Designing a minibinder against the thioesterase YigI

This site on YigI, a medium/long-chain acyl-CoA thioesterase from Pseudomonadota, poses a mixed chemical problem. Its strands expose nonpolar side chains among small hydroxyl groups, while the bordering loops present positive charges and backbone groups that can form hydrogen bonds. A binder has to cover the greasy surface without leaving polar groups buried and unpaired.

Target sequence: MAWTTEDEKVWNLTNPFRQHLGIEIKWVKDKRAEISIPITDNLIQAYGMVHGGIYCVLIDTVLGTAVRGGYGFDAKPLTTDLNVSFLRPSGIGTLYATAEMIKTGRQVAVGNGDVRDAEGRLLATGRGSFLVRPQE

Starting binder, 89 residues: GLSEEEYEEFLEYMAEFFIGAIEDYREFGLPTTYRSVLTVFRIVVFFSSESFGVDYEDFAENIEEFFLFFLDYLEENYGYYVPIDFNAN

Co-folded model of the target and the binder:
Amino acid sequence: MAWTTEDEKVWNLTNPFRQHLGIEIKWVKDKRAEISIPITDNLIQAYGMVHGGIYCVLIDTVLGTAVRGGYGFDAKPLTTDLNVSFLRPSGIGTLYATAEMIKTGRQVAVGNGDVRDAEGRLLATGRGSFLVRPQE
Amino acid sequence: GLSEEEYEEFLEYMAEFFIGAIEDYREFGLPTTYRSVLTVFRIVVFFSSESFGVDYEDFAENIEEFFLFFLDYLEENYGYYVPIDFNAN
Repeated sequence: MAWTTEDEKVWNLTNPFRQHLGIEIKWVKDKRAEISIPITDNLIQAYGMVHGGIYCVLIDTVLGTAVRGGYGFDAKPLTTDLNVSFLRPSGIGTLYATAEMIKTGRQVAVGNGDVRDAEGRLLATGRGSFLVRPQE
Repeated sequence: GLSEEEYEEFLEYMAEFFIGAIEDYREFGLPTTYRSVLTVFRIVVFFSSESFGVDYEDFAENIEEFFLFFLDYLEENYGYYVPIDFNAN
């Protein structure tokens, strides 16, 4: 079942961690998703670049969102494994993360996620696996 | 807690959930190391506990002991031998 406009609003309002970081959903369709985050001074590490952990948060978040796009808004996926490669540093600006599920089973989903800057440059890429509770 | 009948239903629910997840792992080529299989088991117990309205913490205290029991349970009741790769840790 495709997400409604109300589902997208609820997604944004129901997670204090995402709200604290300023993460916003851009779209969710089928088994794919995109989110964005504004990078401001509070997310910059000592070397003037985005803290590497932010890329991990973005990839995990967008993958979980894509899982919910494939299994339904009410799916409750839990991450079982996440592997992230850091390819290019970034600073102040907006980052975009996209995900696509590449395997969707009865209880397991596997997907790829990428983080890009506003110029489209690839900053990080990852793969994650998720366990989804049985559908009623 | 669960009655004896409810506990049997709980184990059956867990078995179907867990077997389905492990078979997805095998189909998708995901590693079935002891660590990865135990992670799947913990999540299966968590979701199953929620579905049956029981406290996950009752199982979490001795989760690896419960896991070993559950492996035997699957062999005895489902003829299912979990494909754990102990050499890939």

All structures and binding changes described here are computed predictions, and none has been observed experimentally.

The binder starts with two helices against the target. On helix 1, F17 touches the target's Q107, L131 and P134, while D24, Y25 and F28 gather around V108. On helix 2, V40, I43, F46 and F47 cover the target's L78 and L131 between them. Each candidate is made from the best design so far, called the working design, and compared with it.

1. The F47H variant is predicted to keep about the same affinity. On helix 2, histidine retains the phenylalanine's contacts with the target's L78 and R133 but loses K76. Small additions elsewhere, including the binder's Y13 against the target's P134, may compensate. The working design is unchanged.

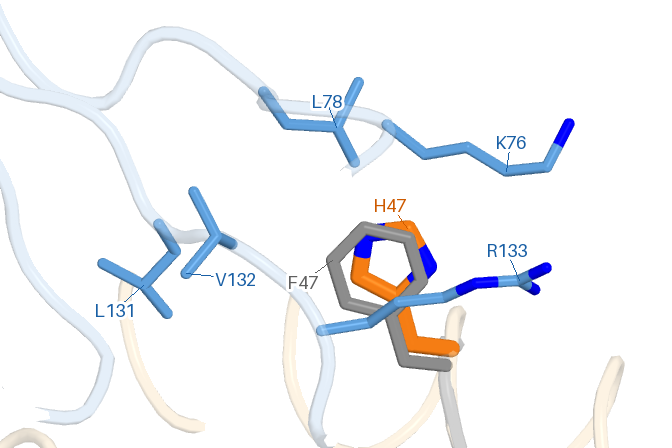
F47H beside target K76, L78, L131, V132 and R133, with the old side chain in gray, the new one in orange and the target's residues in blue. Throughout, dashed lines are the polar contacts of just the one model drawn; a bond that most other predictions lack is treated as absent in the text.

2. With A21G, Y25Q and E50F, predicted engagement with the target fades sharply, and no reliable bound structure emerges. Previously, the binder's A21 touched Q107, Y25 lay against V108 and hydrogen-bonded to T80, and E50 paired with R133. These substitutions remove a methyl group, a ring and a negative charge, and any of those losses could matter.

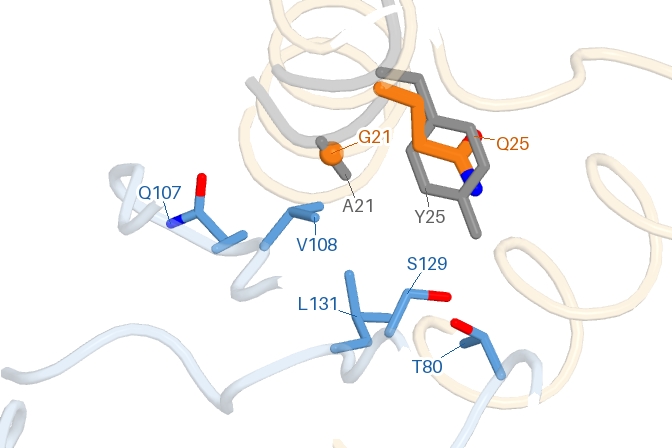
A21G and Y25Q near target T80, Q107, V108, S129 and L131.

3. The F17Y, D24S, F28S variant is modelled as a far weaker binder, with no dependable placement. In the working design, D24 hydrogen-bonds to the target backbone at R106, Q107 and V108, and F28 rests on K103, T104, G105 and V108. Serine is probably too small for either role, although the hydroxyl added at position 17 could also contribute.

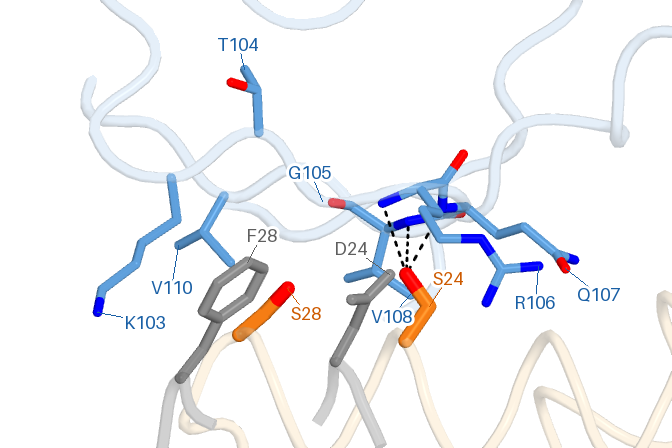
D24S and F28S with target K103 through V108 and V110.

4. The S48T variant is expected to hold its affinity roughly level. Neither residue at this helix 2 position touches the target consistently, which may explain why the extra methyl group matters little. The binder's Y13 again reaches P134, but the substitution is not kept.

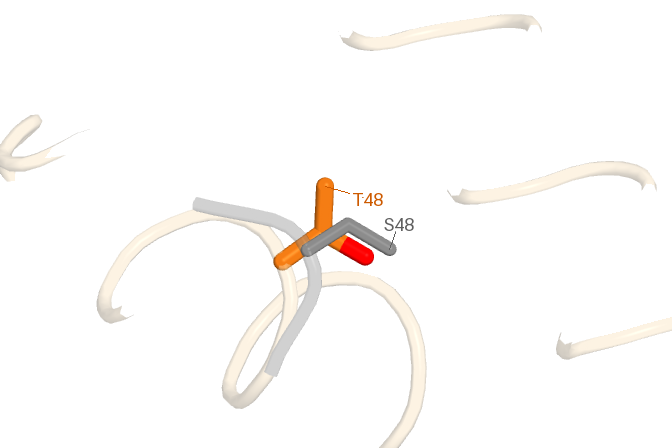
S48T, with no target residue close enough to be drawn.

5. With F17H, A21L and F28Y, computed engagement falls steeply. The model cannot place this candidate with confidence, so its new contacts are unknown. Histidine brings polarity to a position facing the target's L131 and P134, leucine adds bulk beside Q107, and tyrosine adds a hydroxyl to the ring lying on G105.

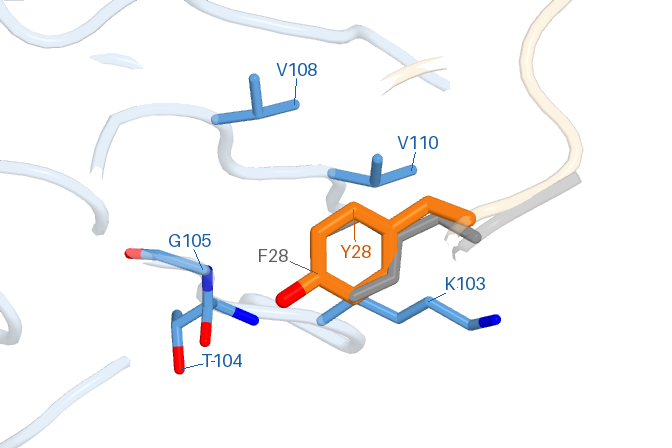
F28Y beside target K103, T104, G105, V108 and V110.

6. The D24V, F28L, F46D variant is predicted to be much the weaker binder, and its position on the target is uncertain. Valine cannot make the aspartate's side-chain hydrogen bonds, leucine lacks the flat face of F28, and D46 puts a charge where a ring covered the target's L78. The effects cannot be separated.

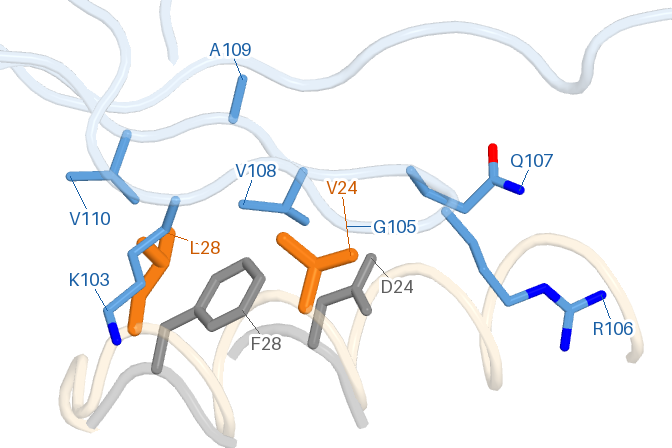
F28L and D24V laid onto the earlier design's pose, near target K103, G105 through V108, and V110.

7. The F47M variant gains predicted affinity. Methionine gives up the target's K76, keeps L78 and R133, and adds L131, V132 and a backbone hydrogen bond with R133. Its flexible chain plausibly fits this surface more closely than phenylalanine does. Elsewhere, the binder's Y13 and E16 meet P134 and F17 reaches V132, while L30, T39 and V40 lose their contacts with V110, T80 and L131, respectively. This becomes the working design.

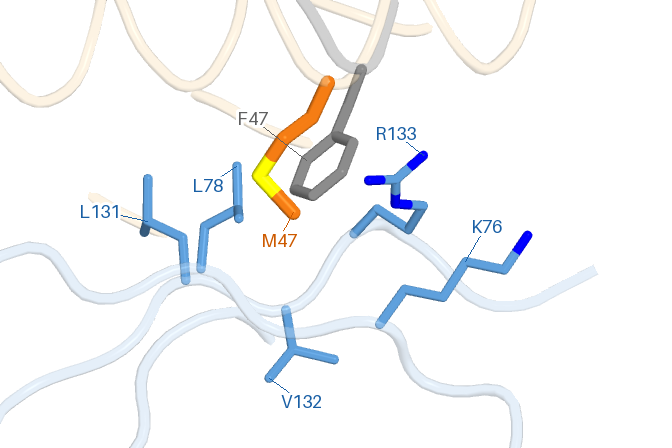
F47M among target K76, L78, L131, V132 and R133.

8. With F17V, modelled engagement fades. Valine still touches the target's Q107 and P134 but no longer reaches L131, V132 or R133, and the binder's E16 also leaves P134. The shorter side chain probably leaves part of this patch uncovered. The working design keeps F17.

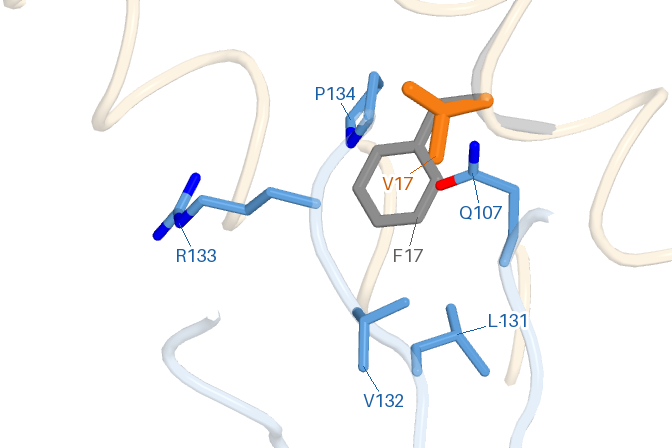
F17V near target Q107 and L131 through P134.

9. The F17V, M47Y, F59Y variant is computed to be the stronger binder. Y47 retains methionine's packing partners, adds the target's P134, and hydrogen-bonds to the backbone of K76 and L131 in place of the bond with R133. V17 again touches only Q107 and P134, and position 59 on helix 3 makes no lasting target contact before or after. The binder's A21, D24 and V40 pick up Q107, R106 and L131, respectively, while E16 leaves P134 and S51 loses a hydrogen bond to R133.

Because F17V alone is unfavorable, the gain seems to depend on the accompanying substitutions. Tyrosine may use room that valine frees near L131, but no candidate separates M47Y from F59Y. All three are carried forward.

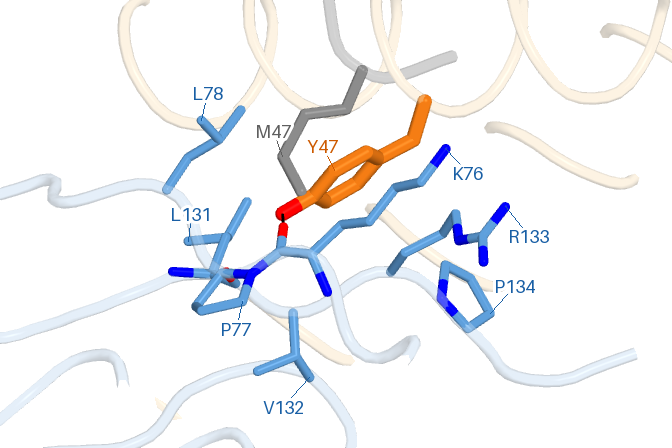
M47Y with target K76 through L78 and L131 through P134.

10. The E16D, D24N, F28L variant suffers a large predicted loss of affinity, with no trustworthy complex. The binder's E16 only grazed the target's R106. The other changes look more consequential: asparagine keeps aspartate's size but loses the charge suited to backbone NH groups, and leucine replaces the ring over K103 through G105.

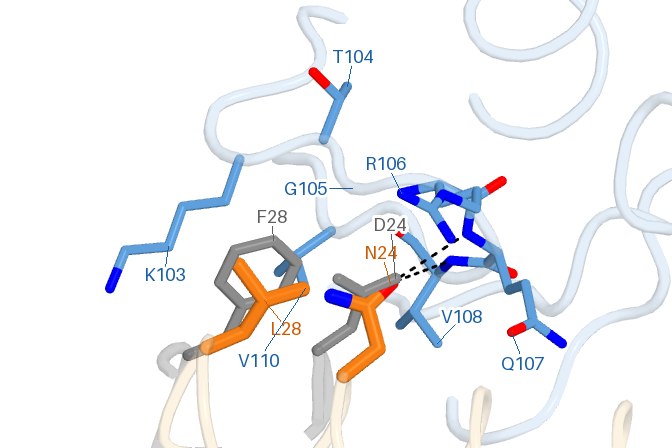
D24N and F28L beside target K103 through V108 and V110.

11. With A21R, F28Y and V40T, engagement is expected to drop sharply, and the binding arrangement is unresolved. Arginine brings bulk and positive charge beside the target's Q107, next to the already positive R106. Tyrosine and threonine add hydroxyls to nonpolar side chains that touched V108 and L131, respectively, and these may lack partners.

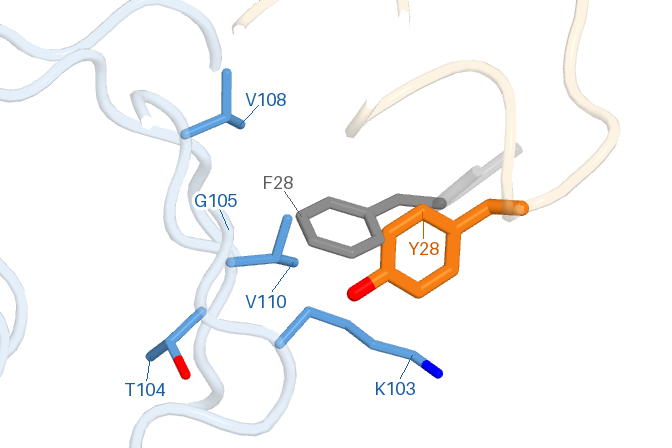
F28Y laid onto the earlier design's pose, near target K103 through G105, V108 and V110.

12. The A21L, F28H, L30E variant is a far weaker binder in the model, which finds no convincing fit. Leucine may crowd the target's Q107. Histidine is more polar than the ring it replaces, and glutamate puts a charge on the binder loop where L30 touched the target's nonpolar V110.

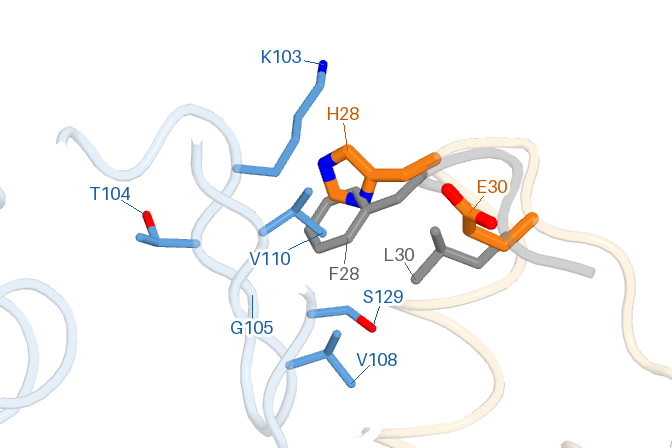
F28H and L30E laid onto the earlier design's pose, near target K103 through G105, V108, V110 and S129.

13. The D24Q, F28N, Y47E variant loses much of its predicted affinity and cannot be positioned reliably. Glutamine is longer than aspartate and neutral, while the other substitutions each remove a well-packed ring. Although the target's K76 and R133 are nearby, glutamate at position 47 would probably be a poor cover for L78 and L131.

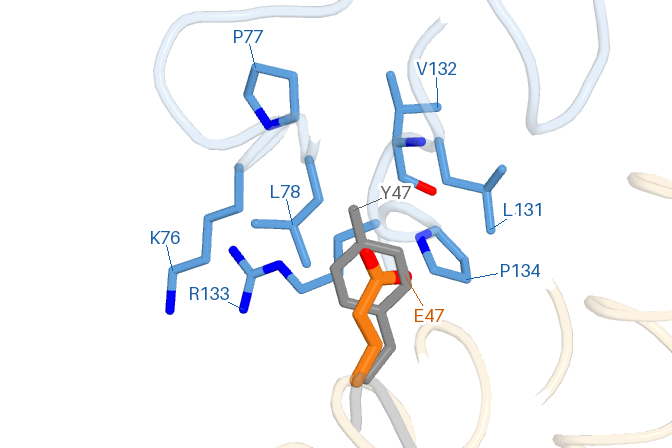
Y47E laid onto the earlier design's pose, among target K76 through L78 and L131 through P134.

14. With E16T, D24R and F46L, computed engagement weakens greatly, leaving no credible bound structure. E16 had little contact to lose, and leucine remains a nonpolar partner for the target's L78. Suspicion therefore falls on D24R, which reverses the charge facing the R106 through V108 backbone, though it is not tested alone.

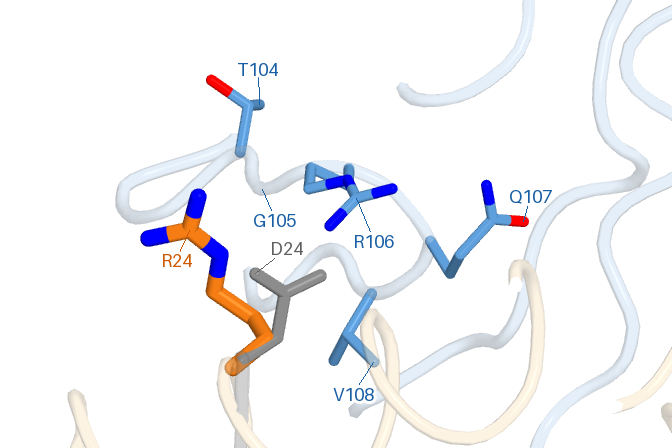
D24R laid onto the earlier design's pose, beside target T104 through V108.

15. The G20A, E64R, E65D variant is predicted to be the stronger binder. Like glycine, A20 only brushes the target's R106 and Q107, and positions 64 and 65 on helix 4 have no sustained target contact in either form. The binder's A21 loses Q107, and D24 stops packing against R106. These contacts do not explain the gain, though alanine may stabilize helix 1. All three substitutions enter the working design.

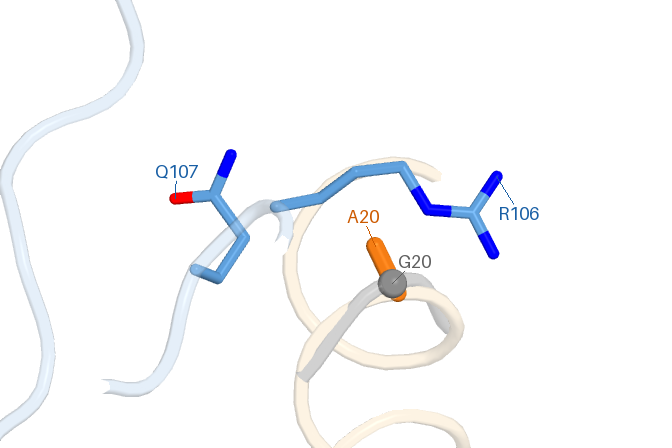
G20A next to target R106 and Q107.

16. The V17F, F28Y, I43N variant shows a large drop in modelled affinity and has no well-defined placement. Asparagine makes a position facing the target's L78 and L131 polar, tyrosine adds a hydroxyl to the ring beside G105, and the restored F17 might now crowd Y47. The candidate is not kept.

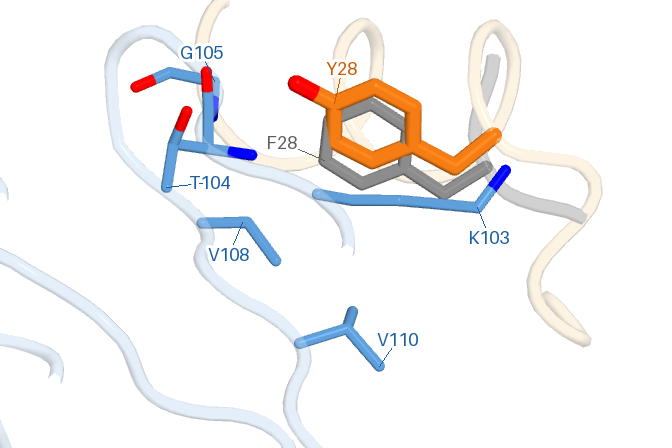
F28Y with target K103 through G105, V108 and V110.

The best design is candidate 15, which differs from the start by F17V, G20A, F47Y, F59Y, E64R and E65D. It is predicted to bind far better than the starting design, with a confidently modelled interface in which the binder's E50 pairs with the target's K76 instead of R133.

Final sequence: GLSEEEYEEFLEYMAEVFIAAIEDYREFGLPTTYRSVLTVFRIVVFYSSESFGVDYEDYAENIRDFFLFFLDYLEENYGYYVPIDFNAN

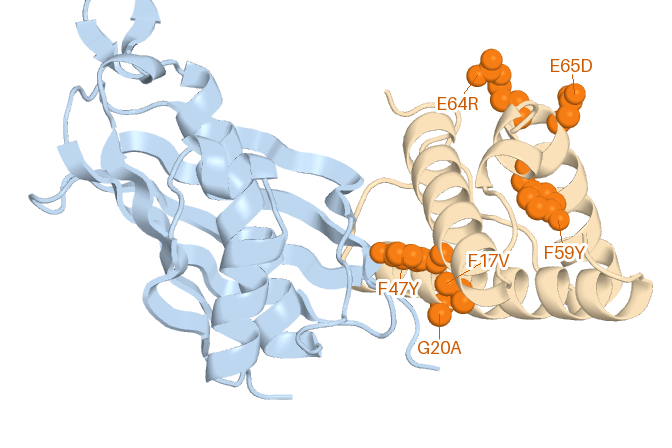
The final complex, with the target in pale blue, the binder in pale orange and side chains that differ from the start as orange spheres.

Against this target, the predictions favor a helix 1 that keeps D24 at the backbone of the target's R106 through V108, Y25 at T80 and V108, and F28 over K103 through G105. Every candidate that alters one of these fares far worse, although always with other substitutions present. Small residues suit binder positions 20 and 21 beside Q107. Position 17 is nonpolar, and its preferred size appears to depend on the surrounding residues.

On helix 2, the predictions favor nonpolar V40, I43 and F46 over the target's L78 and L131, with L30 on the binder loop covering V110. Position 47 offers the clearest room for improvement: methionine helps by itself, and tyrosine in the best design combines broad packing with hydrogen bonds to the target backbone. The changes to avoid are combinations that remove the charge of D24, replace the ring of F28, or put polar side chains on the target's nonpolar strand surface.